Side-chain requirements of a minibinder for an actinomycete antitoxin domain

The target was an antitoxin Xre/MbcA/ParS-like toxin-binding domain-containing protein from Actinomycetes, possibly a single domain of the full protein. Its binding site combined helices and loops, with nonpolar surface accompanied by several basic side chains.

Target sequence: MSSELLTGGHIETTRMNIHELTRQLNSHLGPTLVATLAGVRDRKLPHKWAKEDGPEPRDEARAKLLAAHRIWRLVSEAENDSVARSWFIGANPRLEETAPVMMLREGKIQDVIFAAQAFVEGTDD

Starting binder sequence: SFNQELKEKLEIIAFDEVETDEQFNKVLKIFQELQRAFKSATDKEQAKLILEALKKVIEVFKESQ

Structure prediction before any mutation:
Amino acid sequence: MSSELLTGGHIETTRMNIHELTRQLNSHLGPTLVATLAGVRDRKLPHKWAKEDGPEPRDEARAKLLAAHRIWRLVSEAENDSVARSWFIGANPRLEETAPVMMLREGKIQDVIFAAQAFVEGTDD
Amino acid sequence: SFNQELKEKLEIIAFDEVETDEQFNKVLKIFQELQRAFKSATDKEQAKLILEALKKVIEVFKESQ
Repeated sequence: MSSELLTGGHIETTRMNIHELTRQLNSHLGPTLVATLAGVRDRKLPHKWAKEDGPEPRDEARAKLLAAHRIWRLVSEAENDSVARSWFIGANPRLEETAPVMMLREGKIQDVIFAAQAFVEGTDD
Repeated sequence: SFNQELKEKLEIIAFDEVETDEQFNKVLKIFQELQRAFKSATDKEQAKLILEALKKVIEVFKESQ
């Protein structure tokens, strides 16, 4: 798949916008986990973000949502959706036995991405 | 009984929805306790029961809509 449809610094694409991305995360992880990983206290925000005419997540939450979607795809494609969902909440040895959702909440995005890559490559097992 | 111990853990997190960080942390703690119990289980029937409990805990996170 390619995102090479982008031209001239303008994005006129079929790329998933943040509302659709959040809708997918809500469907696969549930809004409770999405609120947690996004670093927000209002657990209704993922529902609002998922609406096409809803508010935009702020930069910090947006970065965490994008990372979570990348991680979910990586793990679910290598394993399955159920394993990916459990991966987000299980104690992770590469994350000092902390759940990935909590590390994302803390802004440790690259650490969590690295842990997900290691998991799918089998180096954690 | 072992079954009753699992039911008691699940009752701690029988929320209509997870509204607070405190409630979330309770669910997360219960999940990780069950995960550890699953890893150390030597009885196949107990392991199966723990696995079913883990699935129910995951649904608590998913059903908060």

The 65-residue binder engaged this site mainly through its second and third helices. Its Phe24, Leu28, Phe31 and Phe61 covered a surface that included target Leu33, Ile89 and Met102, while its Glu17 and Asp21 met positively charged residues. A script chose the mutations, and each candidate was compared with its parent, the best design up to that point. All structures and effects on binding were computed, not measured, with each verdict resting on a structure prediction model's rating of the interface.

1. The mutation Phe24→Tyr was far inferior to the parent by the score. Binder Phe24 had rested against target Thr32, Leu33, Thr36, Arg43 and Met102, whereas the tyrosine variant could not be placed with confidence. Since tyrosine adds only a hydroxyl, the site probably lacked either room or a hydrogen-bond partner at the tip of the ring.

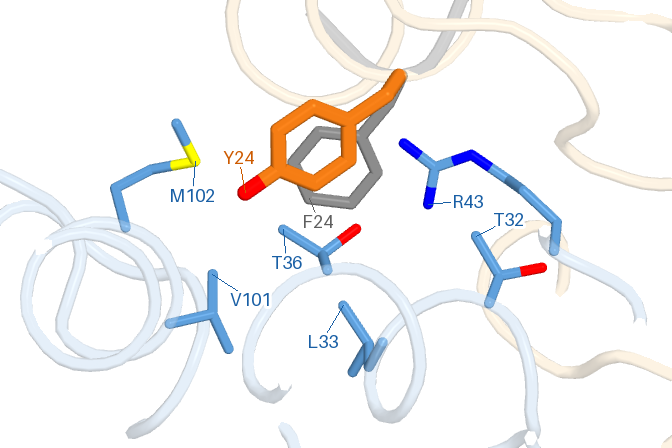
Phe24→Tyr overlaid on the parent's pose, with the old side chain gray, the new one orange and target residues, including Leu33, Thr36 and Met102, blue. Each close-up shows one of several predicted models, with close polar atoms joined by dashes; the text follows the consensus of the predictions, so the two can differ.

2. Gln4→Glu with Gln35→Arg gave a candidate that was inferior by the score. Binder Gln35 had touched target Gly90 and hydrogen-bonded to the Ala91 backbone, while Gln4, in the binder's first helix, had no persistent contact. No reliable complex emerged, and this candidate alone could not separate the two mutations.

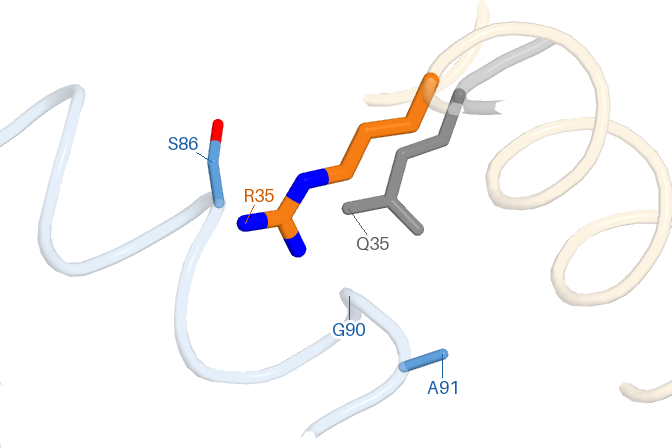
Gln35→Arg beside target Ser86, Gly90 and Ala91.

3. The pair Glu19→Gln and Gln32→Met was inferior by the score. Binder position 19 only grazed target Arg43 in either form. Met32 lay against target Ala91 and Thr98 but could not replace the hydrogen bond from Gln32 to the target's Ile89 backbone. That loss may have mattered, although binder Glu17 and Ile58 also parted from target Lys44 and Arg85, respectively.

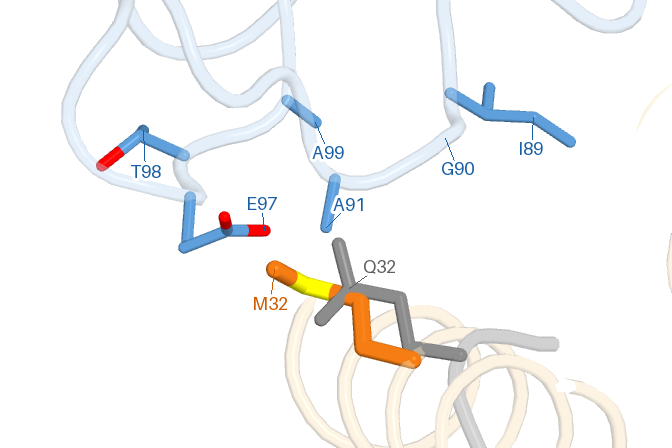
Gln32→Met near target Ile89, Ala91 and Thr98.

4. Combining Phe24→Ile, Phe31→Thr and Phe61→Trp made the design far inferior by the score. The original phenylalanines had together covered much of the nonpolar site, including target Leu33, Ile89 and Met102, and the variant had no dependable pose. Shrinking two side chains while enlarging the third plausibly spoiled the fit, but no single mutation could be blamed.

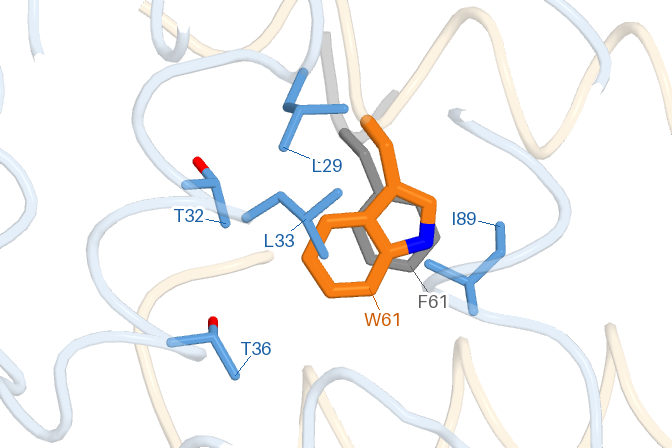
Phe61→Trp among target Leu29, Leu33 and Ile89.

5. On its own, Gln35→Arg was comparable to the parent by the score and was not retained. Arginine, also a hydrogen-bond donor, preserved the bond to the target's Ala91 backbone and the contact with Gly90, although binder Phe31 lost its own contact with that glycine. The deficit of candidate 2 therefore probably arose from Gln4→Glu or from the combination.

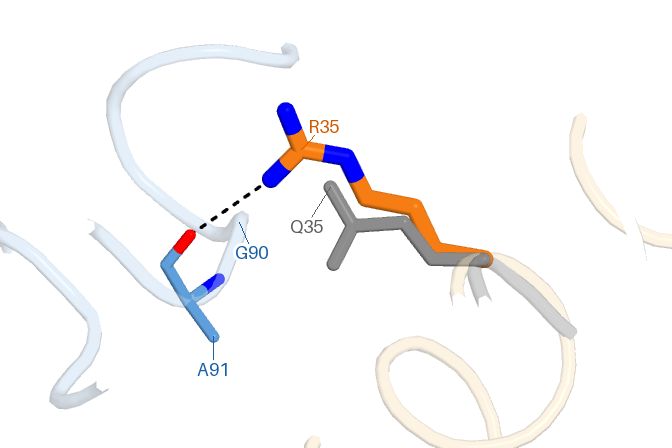
Gln35→Arg with target Gly90 and Ala91.

6. Glu17→Gln proved inferior by the score. The glutamate, in a binder loop, had formed a salt bridge with target Lys44, whereas the similarly sized but neutral glutamine found no lasting partner. The negative charge thus appeared useful near this basic part of the target.

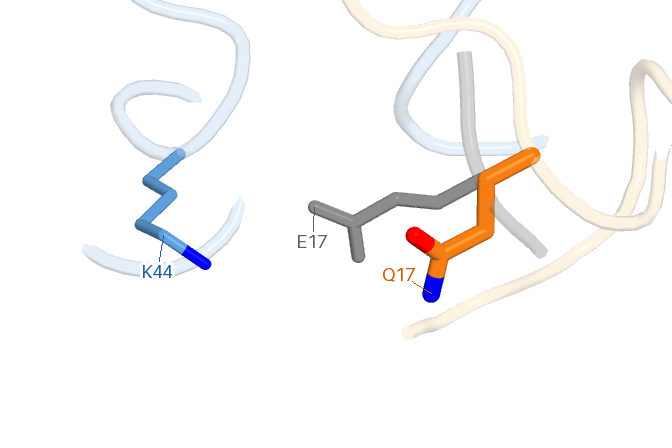
Glu17→Gln with target Lys44.

7. A candidate carrying Asp21→Thr, Gln35→His and Leu54→Met was far inferior by the score. Binder Asp21 had formed salt bridges with target Arg41, Arg43 and Arg105; binder Gln35 had bonded to the target backbone, and Leu54 had made no regular contact. The variant's placement was uncertain. Removing an acid from an arginine cluster offered a likely explanation, although that change was not isolated.

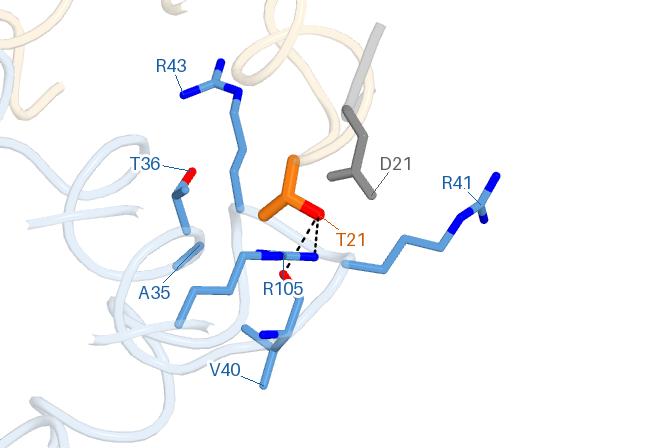
Asp21→Thr among target Arg41, Arg43 and Arg105.

8. Together, Phe24→Asp, Phe31→Tyr and Lys62→Phe were far inferior by the score. In the parent, these positions had contacted the target around Leu33, Ile89 and Arg85, respectively, but no trustworthy arrangement was found for the variant. Burying a carboxylate in place of Phe24 would be expected to be costly, though the individual effects remained unresolved.

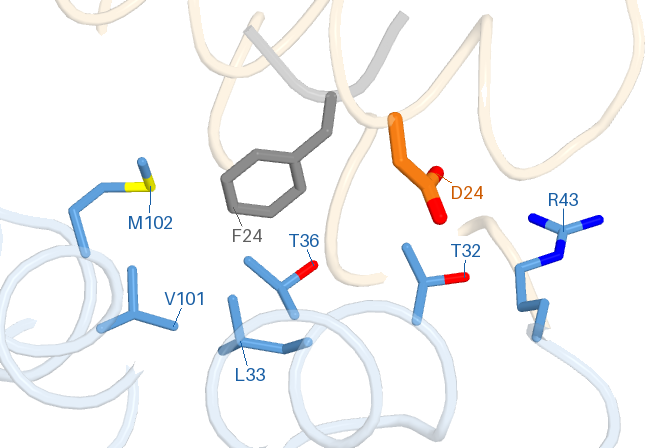
Phe24→Asp beside target Leu33, Thr36 and Met102.

9. Gln35→His and Ile58→Glu left the score essentially unchanged, so the parent was kept. His35 gave up the glutamine's contacts with target Gly90 and Ala91. In the binder's third helix, Glu58 exchanged packing against target Arg85 and Ser86 for a hydrogen bond to Ser86. Either both positions were tolerant, or a gain offset a loss.

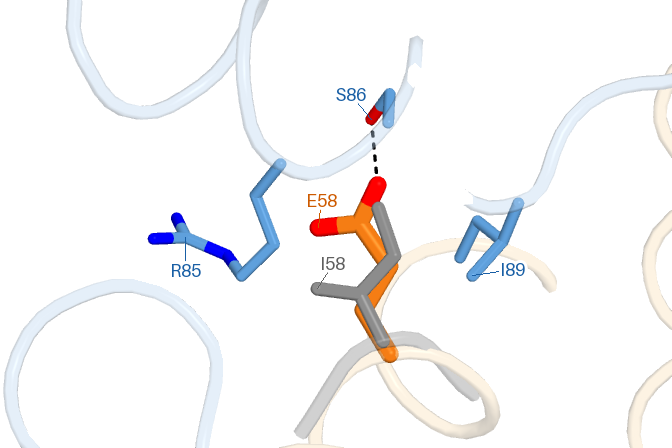
Ile58→Glu near target Arg85, Ser86 and Ile89.

10. With Ser64→Phe, the binder was inferior by the score. The serine, near the binder's C terminus, had hydrogen-bonded to target Thr32; the ring instead leaned on target Pro31 and His47, and binder Glu17 lost its salt bridge to Lys44 of the target. The added nonpolar contact apparently did not repay the polar interactions it displaced.

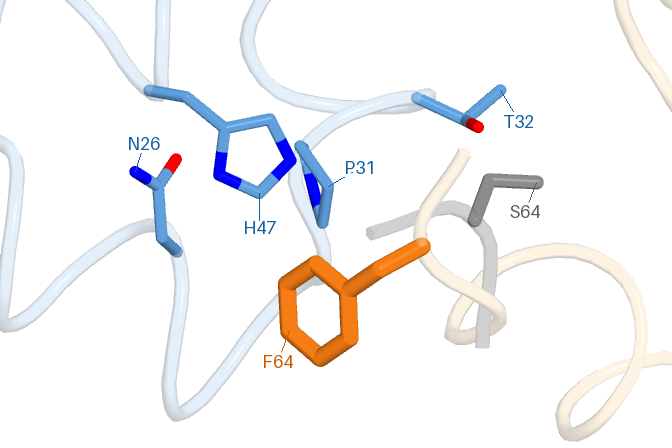
Ser64→Phe with target Pro31, Thr32 and His47.

11. Phe31→Tyr alone was superior by the score, and this candidate became the parent. Tyrosine lay against target Ile89 and Gly90 just as phenylalanine had, while the salt bridge from binder Glu17 to target Lys44 disappeared. These contacts did not explain the gain. The result did suggest that the other mutations had been the liability in candidate 8.

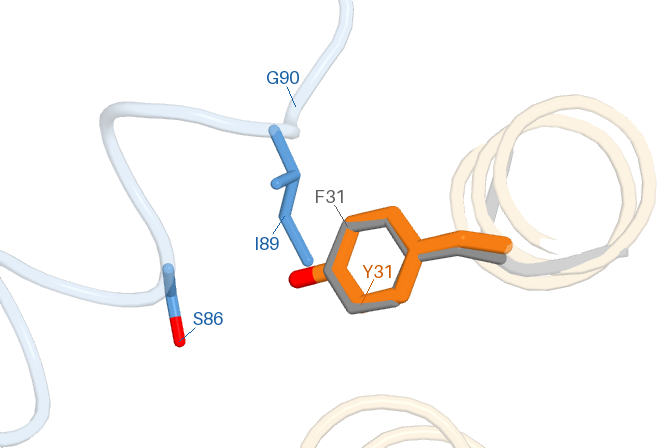
Phe31→Tyr beside target Ser86, Ile89 and Gly90.

12. Gln65→Asn was about level with the new parent by the score and was not adopted. The binder's last residue had only brushed target Arg43, Lys44 and His47, and the shorter amide did likewise, also skimming Pro31. Such marginal contact was consistent with indifference to side-chain length.

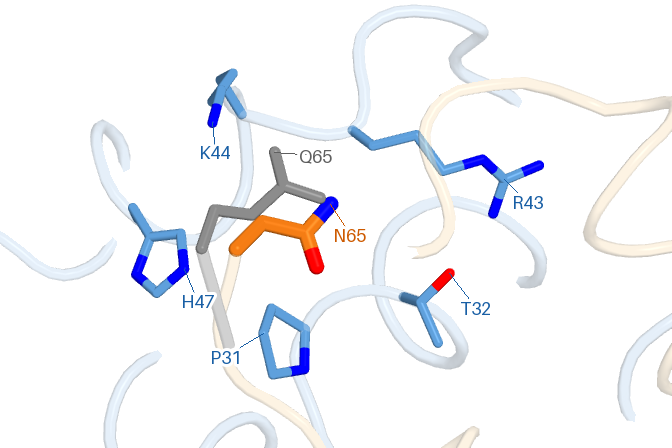
Gln65→Asn near target Pro31, Arg43, Lys44 and His47.

13. Val18→Ile, Glu22→Asp and Lys62→Leu produced a candidate superior by the score, and all were carried forward. Binder position 18 stayed against target Thr32, though Phe24 lost that contact, and position 22 had no stable partner in either form. Lys62 had held a positive charge close to target Arg85; leucine kept the packing there and also reached target Leu29. Relief of repulsion was a plausible cause, but the gain could be assigned only to the group.

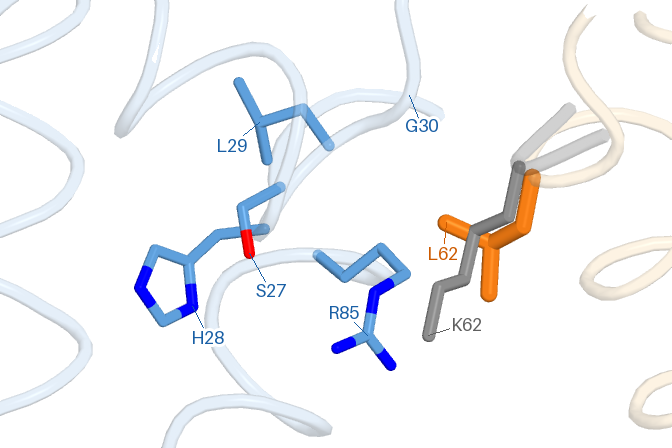
Lys62→Leu with target His28, Leu29 and Arg85.

14. The combination of Gln32→His and Gln65→Asn was superior by the score and replaced the parent. His32 kept the hydrogen bond to the target's Ile89 backbone, added one to the Ala91 backbone and lay against Gly90 as well as Ala91. Binder Phe24 regained target Thr32, and binder Gln35 settled against Ala91. Because Asn65 only skimmed target Lys44 and His47 and had been neutral in candidate 12, histidine was the likelier contributor.

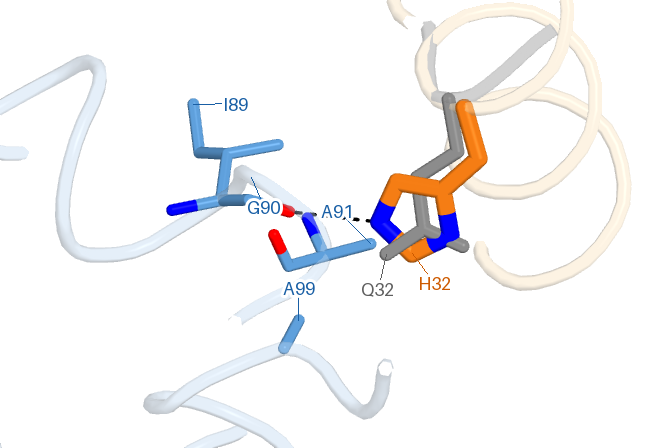
Gln32→His beside target Ile89, Gly90 and Ala91.

15. Introducing Tyr31→Ile, His32→Gln and Asn65→Gln left the design far inferior by the score. The parent's Tyr31 and His32 had both engaged target Ile89 and Gly90, whereas the variant could not be positioned reliably. Two mutations simply reversed the preceding step, so the sequence differed from candidate 13 only by Ile31. This suggested that a β-branched aliphatic side chain could not stand in for the flat aromatic ring.

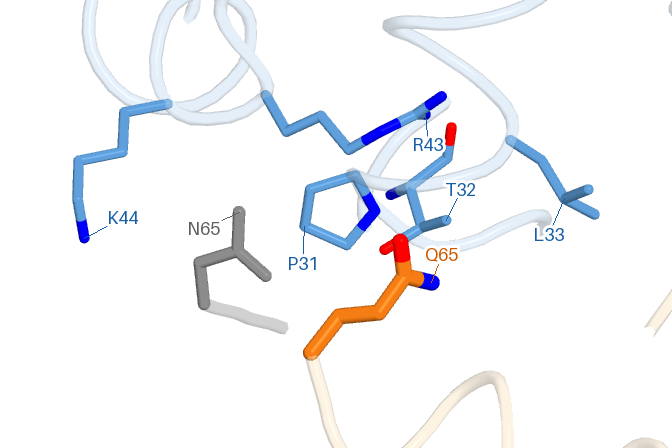
Asn65→Gln overlaid on the parent's pose, near target Pro31, Arg43 and Lys44.

16. Asp21→Val paired with Lys39→Arg was far inferior by the score. Binder Asp21 had been bridged to target Arg43 and Arg105, while Lys39 had scarcely reached target Ala91. No convincing complex was predicted. As the exchange at position 39 was conservative and peripheral, loss of the aspartate seemed the more probable cause.

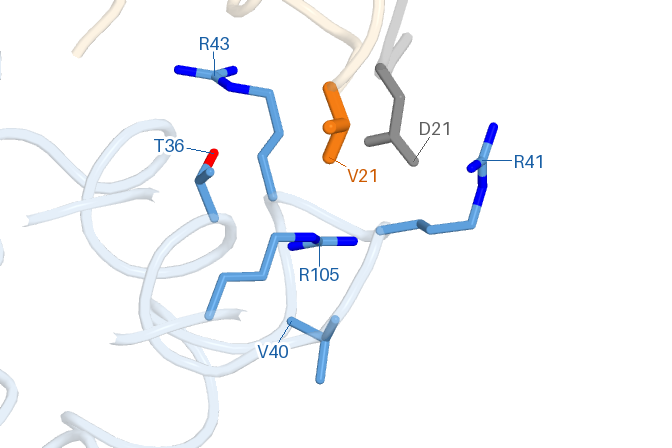
Asp21→Val among target Arg41, Arg43 and Arg105.

17. The candidate with Asp21→Val and Asn25→Ile was far inferior by the score. In a shifted pose, Val21 met target Ala35, Thr36 and Arg41 without the former salt bridges, and Ile25 pressed on target Met102, which asparagine had only grazed. New contacts included a salt bridge from binder Asp22 to target Arg41, but binder Tyr31, His32 and Gln35 all left target Gly90. Extra nonpolar packing apparently could not substitute for the charged anchor.

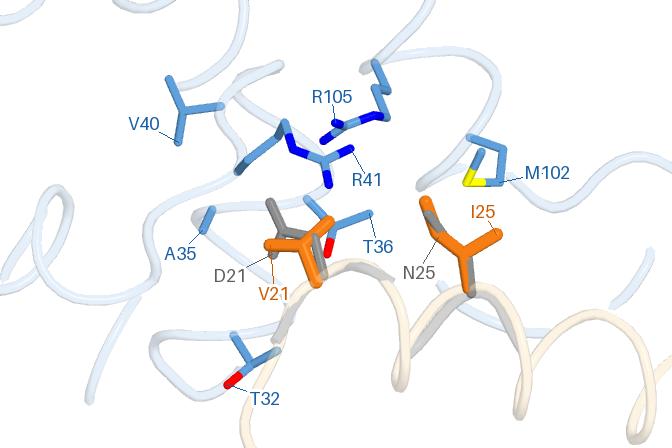
Asp21→Val and Asn25→Ile, with the parent overlaid on the new pose, near target Thr36, Arg41, Met102 and Arg105.

The best design overall was candidate 14, which carried Val18→Ile, Glu22→Asp, Phe31→Tyr, Gln32→His, Lys62→Leu and Gln65→Asn. It was far superior to the starting binder by the score, and its interface was predicted with confidence.

Final binder sequence: SFNQELKEKLEIIAFDEIETDDQFNKVLKIYHELQRAFKSATDKEQAKLILEALKKVIEVFLESN

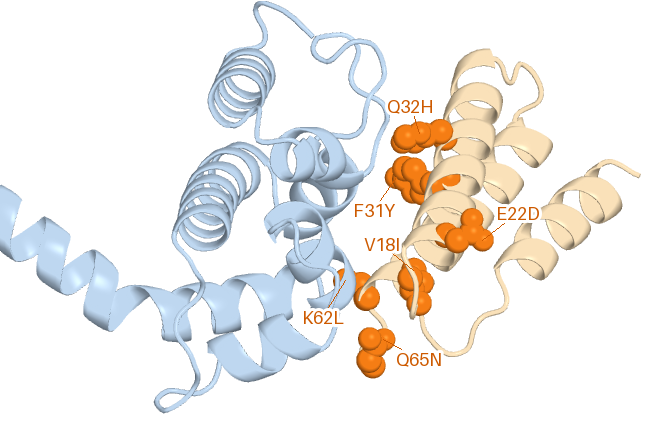
The final complex, with the target pale blue, the binder pale orange and side chains that differ from the start as orange spheres.

Taken together, the predictions favored a binder with a nonpolar center and specific polar contacts around it. Binder Phe24, Leu28 and Phe61 covered the target surface around Leu33, Ile89 and Met102, although Leu28 was never varied and Phe61 never alone. Position 31 favored an aromatic ring, preferably tyrosine, against target Ile89 and Gly90. Position 32 appeared to need a side chain able to hydrogen-bond to the neighboring target backbone, with histidine present in the best design. The target's basic residues were best matched by aspartate at binder position 21, glutamate at 17 (at least in the starting design) and, more tentatively, uncharged leucine at 62. Binder positions 35 and 65 tolerated some variation.

The predictions disfavored even an added hydroxyl on binder Phe24, as well as isoleucine at position 31 and phenylalanine in place of Ser64. Every candidate lacking Asp21 was far inferior by the score, so although each carried other mutations, the results argued for keeping an acid opposite target Arg43 and Arg105.